Substitutions in an antibody Fv against an Acinetobacter DUF2237 protein

The starting design is an antibody Fv that sits across a mostly helical face of a DUF2237 domain-containing protein from Acinetobacter.

Target sequence: MSIHPDPNINRLNVLGEPLSSCCFDPITGYFRNGFCHTATTDLGQHTVCAQMTSEFLNYSQKVGNDLITPFPEAGFPGLKPGDFWCICVTRWVDAYQDGYAPPIKIQACHQAALSYVPLDVLMDYAV

Starting design: VH: EVKLVESGGDLVKPGGSLKLSCAASGFTFSKYDMSWVRQTPDKRLEWVATIRHKKSKIYYPDSVKGRFTISRDNAKNTLYLQIDSLKSEDTAIYFCARGNYFNKMRYWGQGTSVTVSS VL: DIVMTQSPATLSVTPGDRVSLSCRASQTVLPNLHWYQQKSHESPRLLIKFGSERDSGIPSRFSGSGSGSDFTLSINSVEPEDVGVYYCQNGYTSSITFGGGTKLEIK

Predicted structure:
Amino acid sequence: MSIHPDPNINRLNVLGEPLSSCCFDPITGYFRNGFCHTATTDLGQHTVCAQMTSEFLNYSQKVGNDLITPFPEAGFPGLKPGDFWCICVTRWVDAYQDGYAPPIKIQACHQAALSYVPLDVLMDYAV
Amino acid sequence: EVKLVESGGDLVKPGGSLKLSCAASGFTFSKYDMSWVRQTPDKRLEWVATIRHKKSKIYYPDSVKGRFTISRDNAKNTLYLQIDSLKSEDTAIYFCARGNYFNKMRYWGQGTSVTVSS
Amino acid sequence: DIVMTQSPATLSVTPGDRVSLSCRASQTVLPNLHWYQQKSHESPRLLIKFGSERDSGIPSRFSGSGSGSDFTLSINSVEPEDVGVYYCQNGYTSSITFGGGTKLEIK
Repeated sequence: MSIHPDPNINRLNVLGEPLSSCCFDPITGYFRNGFCHTATTDLGQHTVCAQMTSEFLNYSQKVGNDLITPFPEAGFPGLKPGDFWCICVTRWVDAYQDGYAPPIKIQACHQAALSYVPLDVLMDYAV
Repeated sequence: EVKLVESGGDLVKPGGSLKLSCAASGFTFSKYDMSWVRQTPDKRLEWVATIRHKKSKIYYPDSVKGRFTISRDNAKNTLYLQIDSLKSEDTAIYFCARGNYFNKMRYWGQGTSVTVSS
Repeated sequence: DIVMTQSPATLSVTPGDRVSLSCRASQTVLPNLHWYQQKSHESPRLLIKFGSERDSGIPSRFSGSGSGSDFTLSINSVEPEDVGVYYCQNGYTSSITFGGGTKLEIK
């Protein structure tokens, strides 16, 4: 497979520090390498390391972003409350606006997320 | 169904003050960021204030900072905008909106008209 | 501040026409861009979020595309009810601004 993180996009988190891993079990990330790395090919901008809650999972399913059902063809295991996963930043922002934003692992959120959501909003959800 | 109803718009003189209200229904008001957006006579839209639901943080553009005060009463499901030291350029229709300063405004009220004239 | 420039200012069309409305940002805003419709004597209504995603209940004839600094709202087959003014809005975190609008009217 030739898909890999874009070397021209930094690997800093939203705090300006080296990006920490999000989760290896389940293994997450657009590149399935445990990090919320991104690239120009990552159209979904999977830059937010979120801790799944029942509320967020159910909300996401209702709005057309089913995170519960496994999809093995894409290496997606289906998520349960407590799992960490690199989610699309626009999905996190929509959940925030609808009152369902999950907690996040701030050190594992890629700096590119700041183009969509202010740091002070993300910090309110840091675990 | 989400419903936002503004009131309190009036004809006022420069230098005066006015307080706008927005009654919210059809959703849990305390869980949502709320904003004011105004539409000037030339039909341009301008964001003027946001109050966040979490920690009640407040944001204004520089053009209105110091003169405009947004507040909310979650017990009454009501959003407010206090406008002091009114200027002719504040003439606009003022919309209450569910949304914030960094993203989209999903639901809008019908607006209330403010005219600043000597 | 980010300046949002919309063109054309007015677009006169016949029902059934395909139309495109342009929105250009003065700097890159990524697909953090939203489109609104405002009909006469009404408040704005959200049509397209994040450059290309239709909001709930928006007809499939509306679509959005573009990224960076250049965005397009397309109406595949204009209907008489689509008359109104269309606004783009950046959602960039340091500045929120609206375009000046494009008025869509029927000949």

The heavy chain's CDR-H3 lies against target V93, Y96, V117, P118 and V121, while basic heavy residues pair with target D94, D98, D120 and D124. The light chain covers target T90 and the stretch from S115 to P118. Numbering is sequential along each chain, and binder residues are labelled heavy or light. All structures and changes in binding are computed, and none has been confirmed by measurement.

1. The first design carries heavy F102W, replacing a phenylalanine that rests against target Y96, V117, P118 and V121. If tested, it should come out ahead of the starting design. Tryptophan keeps these contacts and adds target V93 and Y116, although heavy Y101 leaves target P118. The larger ring probably fills this hydrophobic patch more completely. This design becomes the running best.

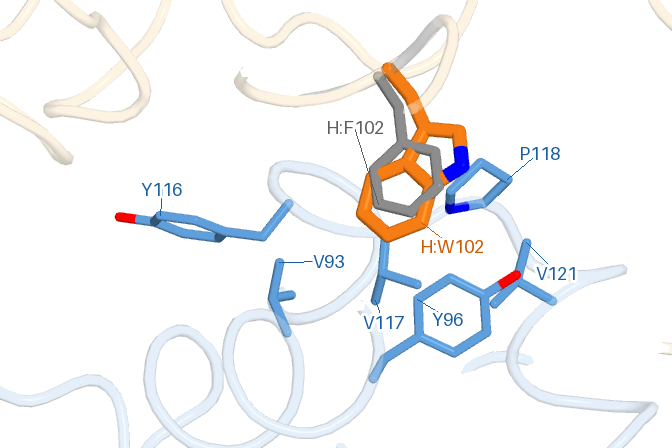
Heavy F102W among target V93, Y96, Y116, V117, P118 and V121, with the old side chain gray, the new one orange and target residues blue. Only one of the repeated predictions is pictured each time, with dashes for its possible hydrogen bonds; only those that persist from model to model count as bonds in the text.

2. Heavy K54Q removes a CDR-H2 lysine lying against target D124 and Y125. According to the model, it likely diminishes binding. The Fv adopts a different pose, with the glutamine against target G99. Losing a positive charge beside an aspartate may be responsible, and the lysine stays.

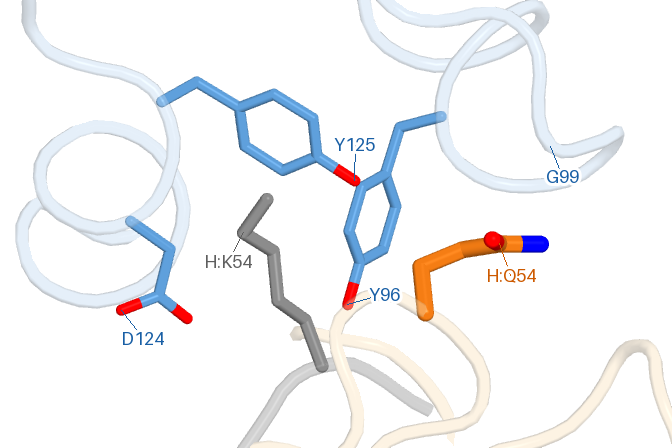
Heavy K54Q with target Y96, G99, D124 and Y125.

3. Heavy Y59T + R106K changes a tyrosine hydrogen-bonded to target D120 and an arginine that forms a salt bridge with target D98. The predicted result is much poorer binding, and the pair is dropped. The Fv cannot be placed reliably. Threonine may be too short to reach its aspartate and lysine may pair less well than arginine, but their effects cannot be separated.

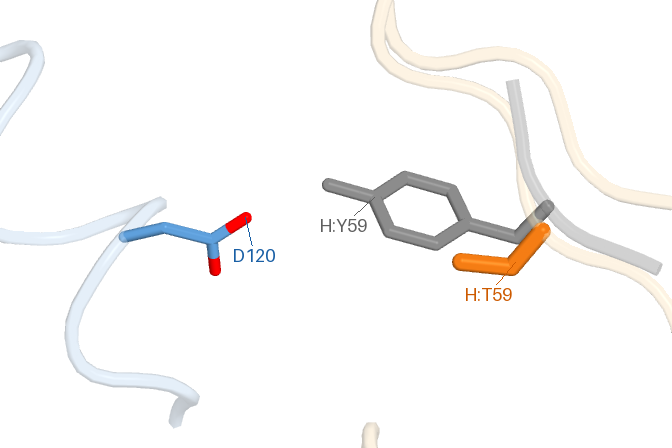
Heavy Y59T beside target D120, with the variant laid onto the earlier design's pose.

4. Light L30S replaces a CDR-L1 leucine that only grazes target S115 and Y116. In the computed evaluation, it hurts binding badly and leaves no dependable pose. Such slight contacts do not explain the loss, though the leucine may support the shape of its loop. It is retained.

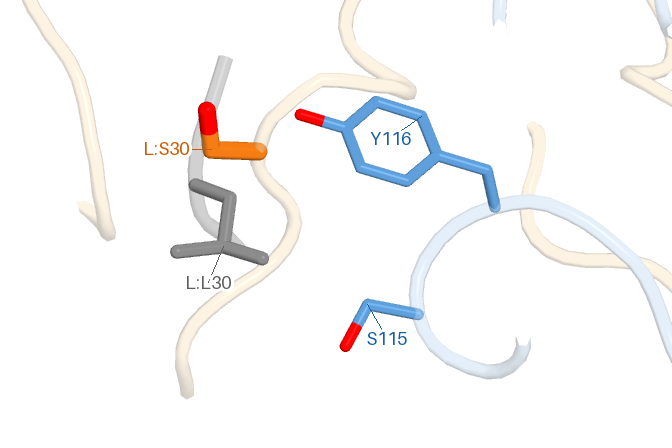
Light L30S near target S115 and Y116, superimposed on the earlier design's pose.

5. In heavy Y32S + N103W, the original tyrosine lies against target Q97 and D98 and hydrogen-bonds to the D98 backbone, while the asparagine touches Q97. The pair is expected to weaken the complex greatly. Serine scarcely reaches Q97. The new tryptophan contacts target V93, Y96, Q97 and V117 and bonds to the Y116 backbone, but heavy W102 loses V93, Y96 and Y116. The two tryptophans may compete for space, although the serine could also be costly. Neither substitution is kept.

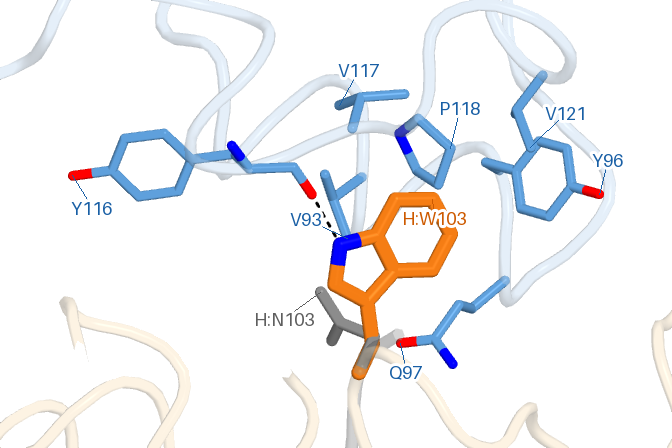
Heavy N103W with target V93, Y96, Q97, Y116, V117, P118 and V121.

6. Heavy N103T + light P31I alters the asparagine against target Q97 and a proline against target Y116. This design should outperform the running best in a test. Threonine touches both V93 and Q97, isoleucine stays on Y116, and light L30 now settles against Y116 too. Better nonpolar packing is a plausible cause, though neither substitution can be credited alone. Both are carried forward.

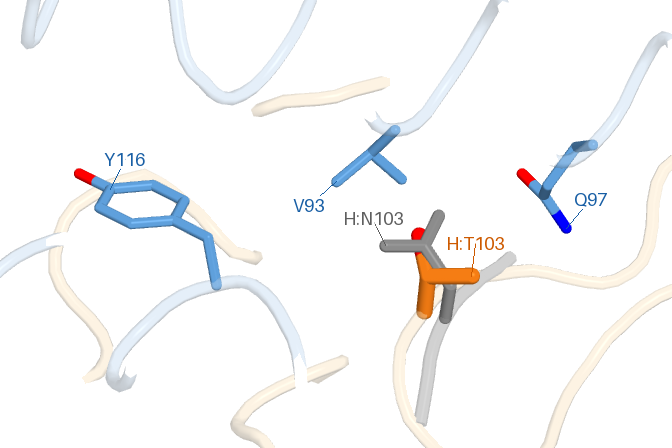
Heavy N103T with target V93, Q97 and Y116.

7. Heavy Y32H replaces the CDR-H1 tyrosine that contacts target Q97 and D98 and bonds to the D98 backbone. The model indicates that it likely enhances binding. Histidine keeps only the packing against D98, so the contacts do not account for the gain. This design is the new running best.

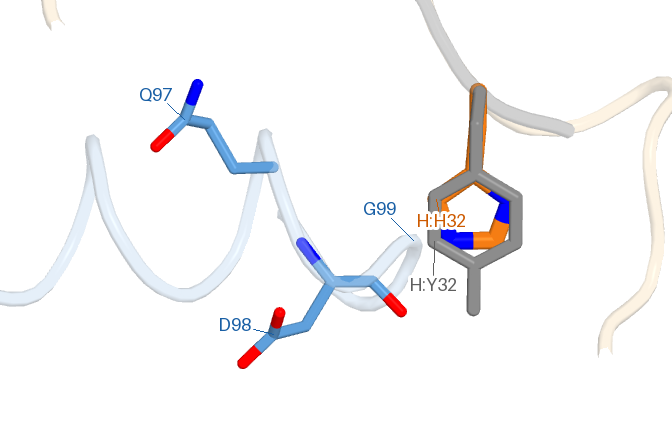
Heavy Y32H beside target Q97, D98 and G99.

8. Heavy K54Q + W102F changes the lysine on target D124 and Y125, which now also bonds to the D124 backbone, and the tryptophan in the hydrophobic patch. The prediction is poorer binding. Glutamine keeps the packing but not the bond, and phenylalanine gives up target V93 and Y116 as heavy Y101 returns to target P118. Each residue was less favorable in an earlier single comparison, so both probably contribute. The running best stands.

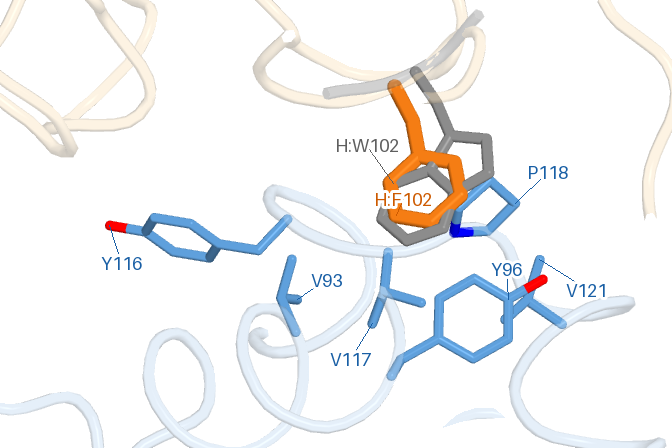
Heavy W102F with target V93, Y96, Y116, V117, P118 and V121.

9. Heavy H53N replaces a CDR-H2 histidine that leans on target Y96 and hydrogen-bonds to target Y125. As modelled, it neither helps nor hurts binding appreciably. Asparagine only brushes Y96, and heavy K54 loses its D124 backbone bond and its Y125 contact. Heavy H32 gains a bond to the target Q97 backbone, which may compensate. The histidine remains.

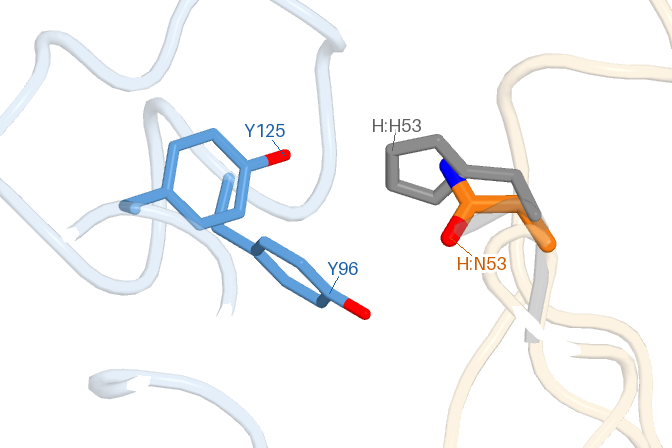
Heavy H53N with target Y96 and Y125.

10. Heavy W102F + K104M changes the tryptophan in the hydrophobic patch and a lysine that forms a salt bridge with target D94 and hydrogen bonds with target Q97. A far weaker complex is expected, and the pair is discarded. Methionine hardly touches either partner, phenylalanine again covers less surface, and light T93 loses target Y116 and V117. The drop exceeds that of design 8, which also carried W102F, suggesting that losing the lysine adds to the cost.

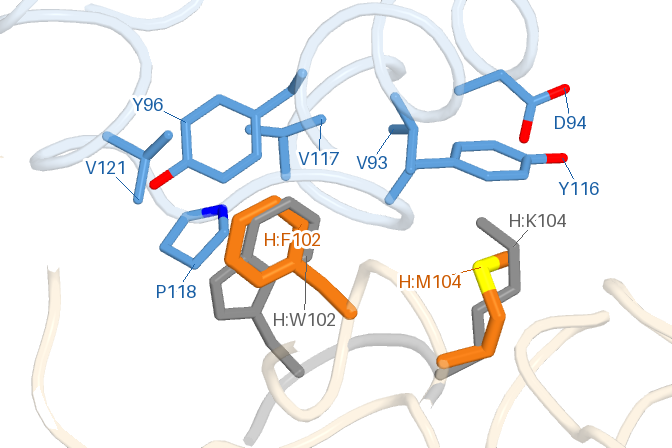
Heavy W102F + K104M with target V93, D94, Y96, Y116, V117, P118 and V121.

11. Light T93L replaces a CDR-L3 threonine lying along target S115, Y116 and V117. If tested, it should come out about level with the running best. Leucine touches only S115, which suggests that the other two contacts contribute little. The substitution is not adopted.

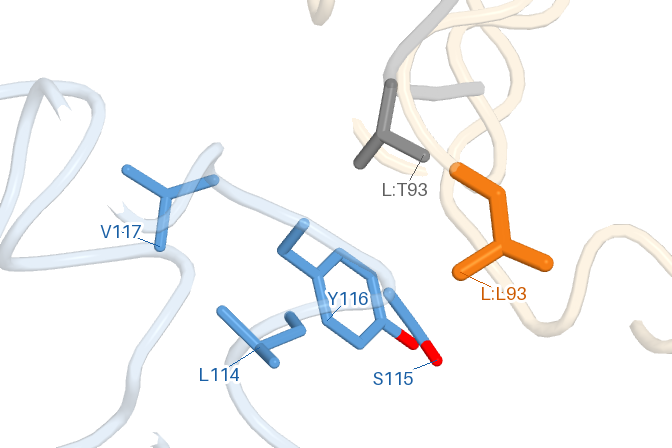
Light T93L beside target L114, S115, Y116 and V117.

12. Heavy K104F + light I31W puts aromatic rings in place of the lysine on target D94 and Q97 and the isoleucine on target Y116. By the model's account, the pair likely reduces binding. Phenylalanine packs against Q97 and keeps the backbone-mediated bond to it, heavy N100 gains a bond to Q97, and the new tryptophan stays on Y116. The lost D94 salt bridge is a likely cause, although the light substitution may share responsibility. Neither is retained.

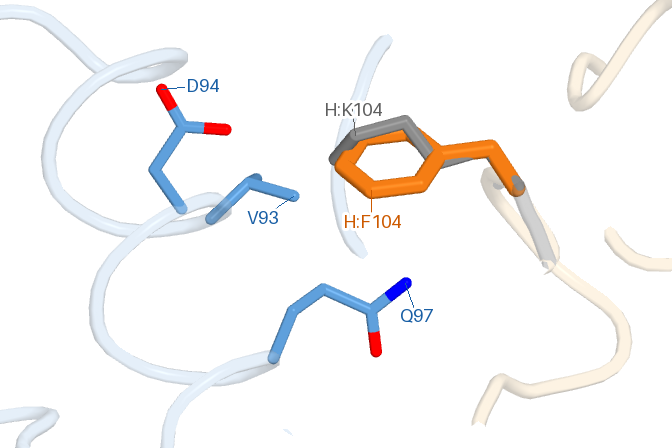
Heavy K104F with target V93, D94 and Q97.

13. Heavy K54R + W102F changes the lysine on target D124 and Y125 and the tryptophan spanning the hydrophobic patch. The predicted outcome is poorer binding, so the running best is unchanged. Arginine preserves the lysine's charge and contacts, though heavy H53 loses its bond to Y125. Phenylalanine again misses target V93 and Y116, making it the likelier cause, but arginine is not examined alone.

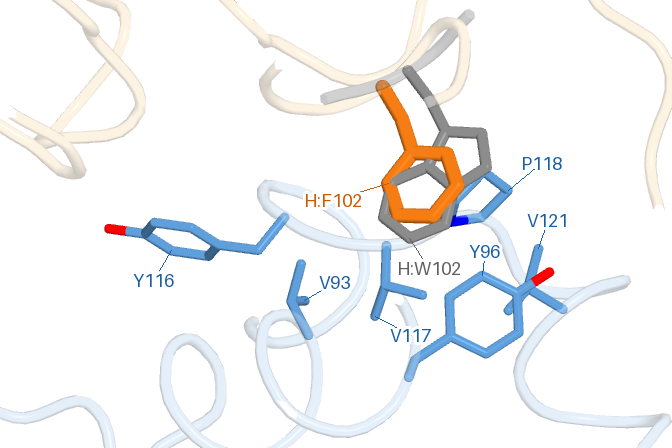
Heavy W102F among target V93, Y96, Y116, V117, P118 and V121.

14. Heavy K104G removes the side chain that engages target D94 and Q97. The computed effect is severe harm to binding. Glycine makes no lasting contact, and the disturbance spreads: heavy T103 gains contacts, but heavy W102 loses target Y116 and heavy K54 and K55 lose their bonds to target D124. The lysine, which is kept, probably both supplies a charge and steadies CDR-H3.

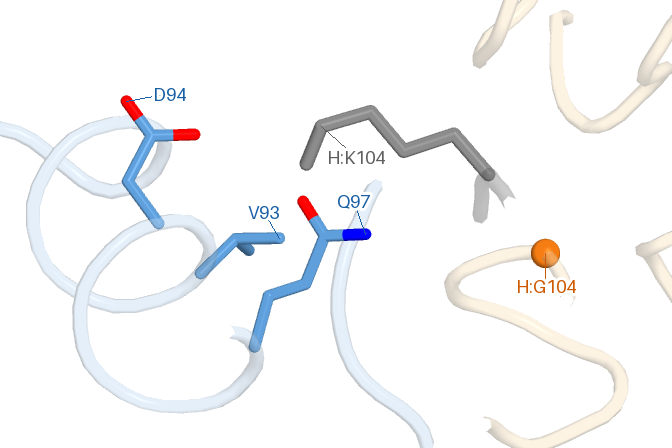
Heavy K104G with target V93, D94 and Q97.

15. Light N32E replaces a CDR-L1 asparagine that hydrogen-bonds to the target S115 backbone and rests against Y116. It is expected to weaken the complex greatly. Glutamate still touches Y116 but loses the bond, probably because a carboxylate cannot donate a hydrogen bond as an amide can. Its negative charge may also suit this acidic face poorly. The asparagine stays.

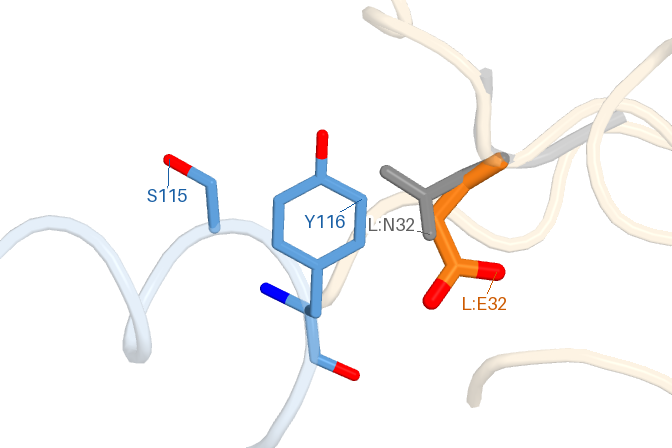
Light N32E beside target S115 and Y116.

The best design overall is design 7, which carries heavy Y32H + F102W + N103T and light P31I. It is predicted to bind far better than the starting design, and its interface is modelled with confidence.

Final design: VH: EVKLVESGGDLVKPGGSLKLSCAASGFTFSKHDMSWVRQTPDKRLEWVATIRHKKSKIYYPDSVKGRFTISRDNAKNTLYLQIDSLKSEDTAIYFCARGNYWTKMRYWGQGTSVTVSS VL: DIVMTQSPATLSVTPGDRVSLSCRASQTVLINLHWYQQKSHESPRLLIKFGSERDSGIPSRFSGSGSGSDFTLSINSVEPEDVGVYYCQNGYTSSITFGGGTKLEIK

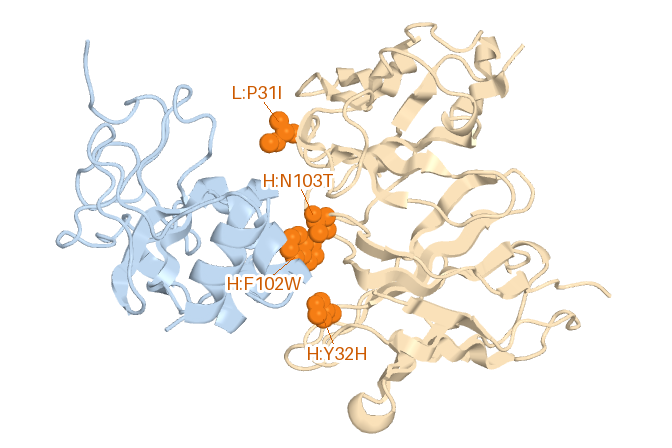
The whole final complex, with the target pale blue, the binder pale orange and side chains that differ from the start as orange spheres.

Against this target, the predictions favor broad hydrophobic coverage bordered by positive charges. Heavy 102 is best served by tryptophan, spanning target V93, Y96, Y116, V117, P118 and V121. Lysine is preferred at heavy 104, facing target D94 and Q97, and over glutamine at heavy 54, beside target D124. The light chain favors leucine at 30, next to target Y116, and a hydrogen-bond donor, asparagine, at 32 for the target S115 backbone.

Histidine is favored at heavy 32, and threonine at heavy 103 together with isoleucine at light 31. Heavy 53 and light 93 each tolerate the one alternative tried. The predictions argue against shrinking heavy W102, removing the charge from heavy K54 or K104, and placing serine at light 30 or glutamate at light 32. On the weaker evidence of paired substitutions, they also discourage a second tryptophan at heavy 103 and the replacement of heavy Y59 and R106, which hold target D120 and D98.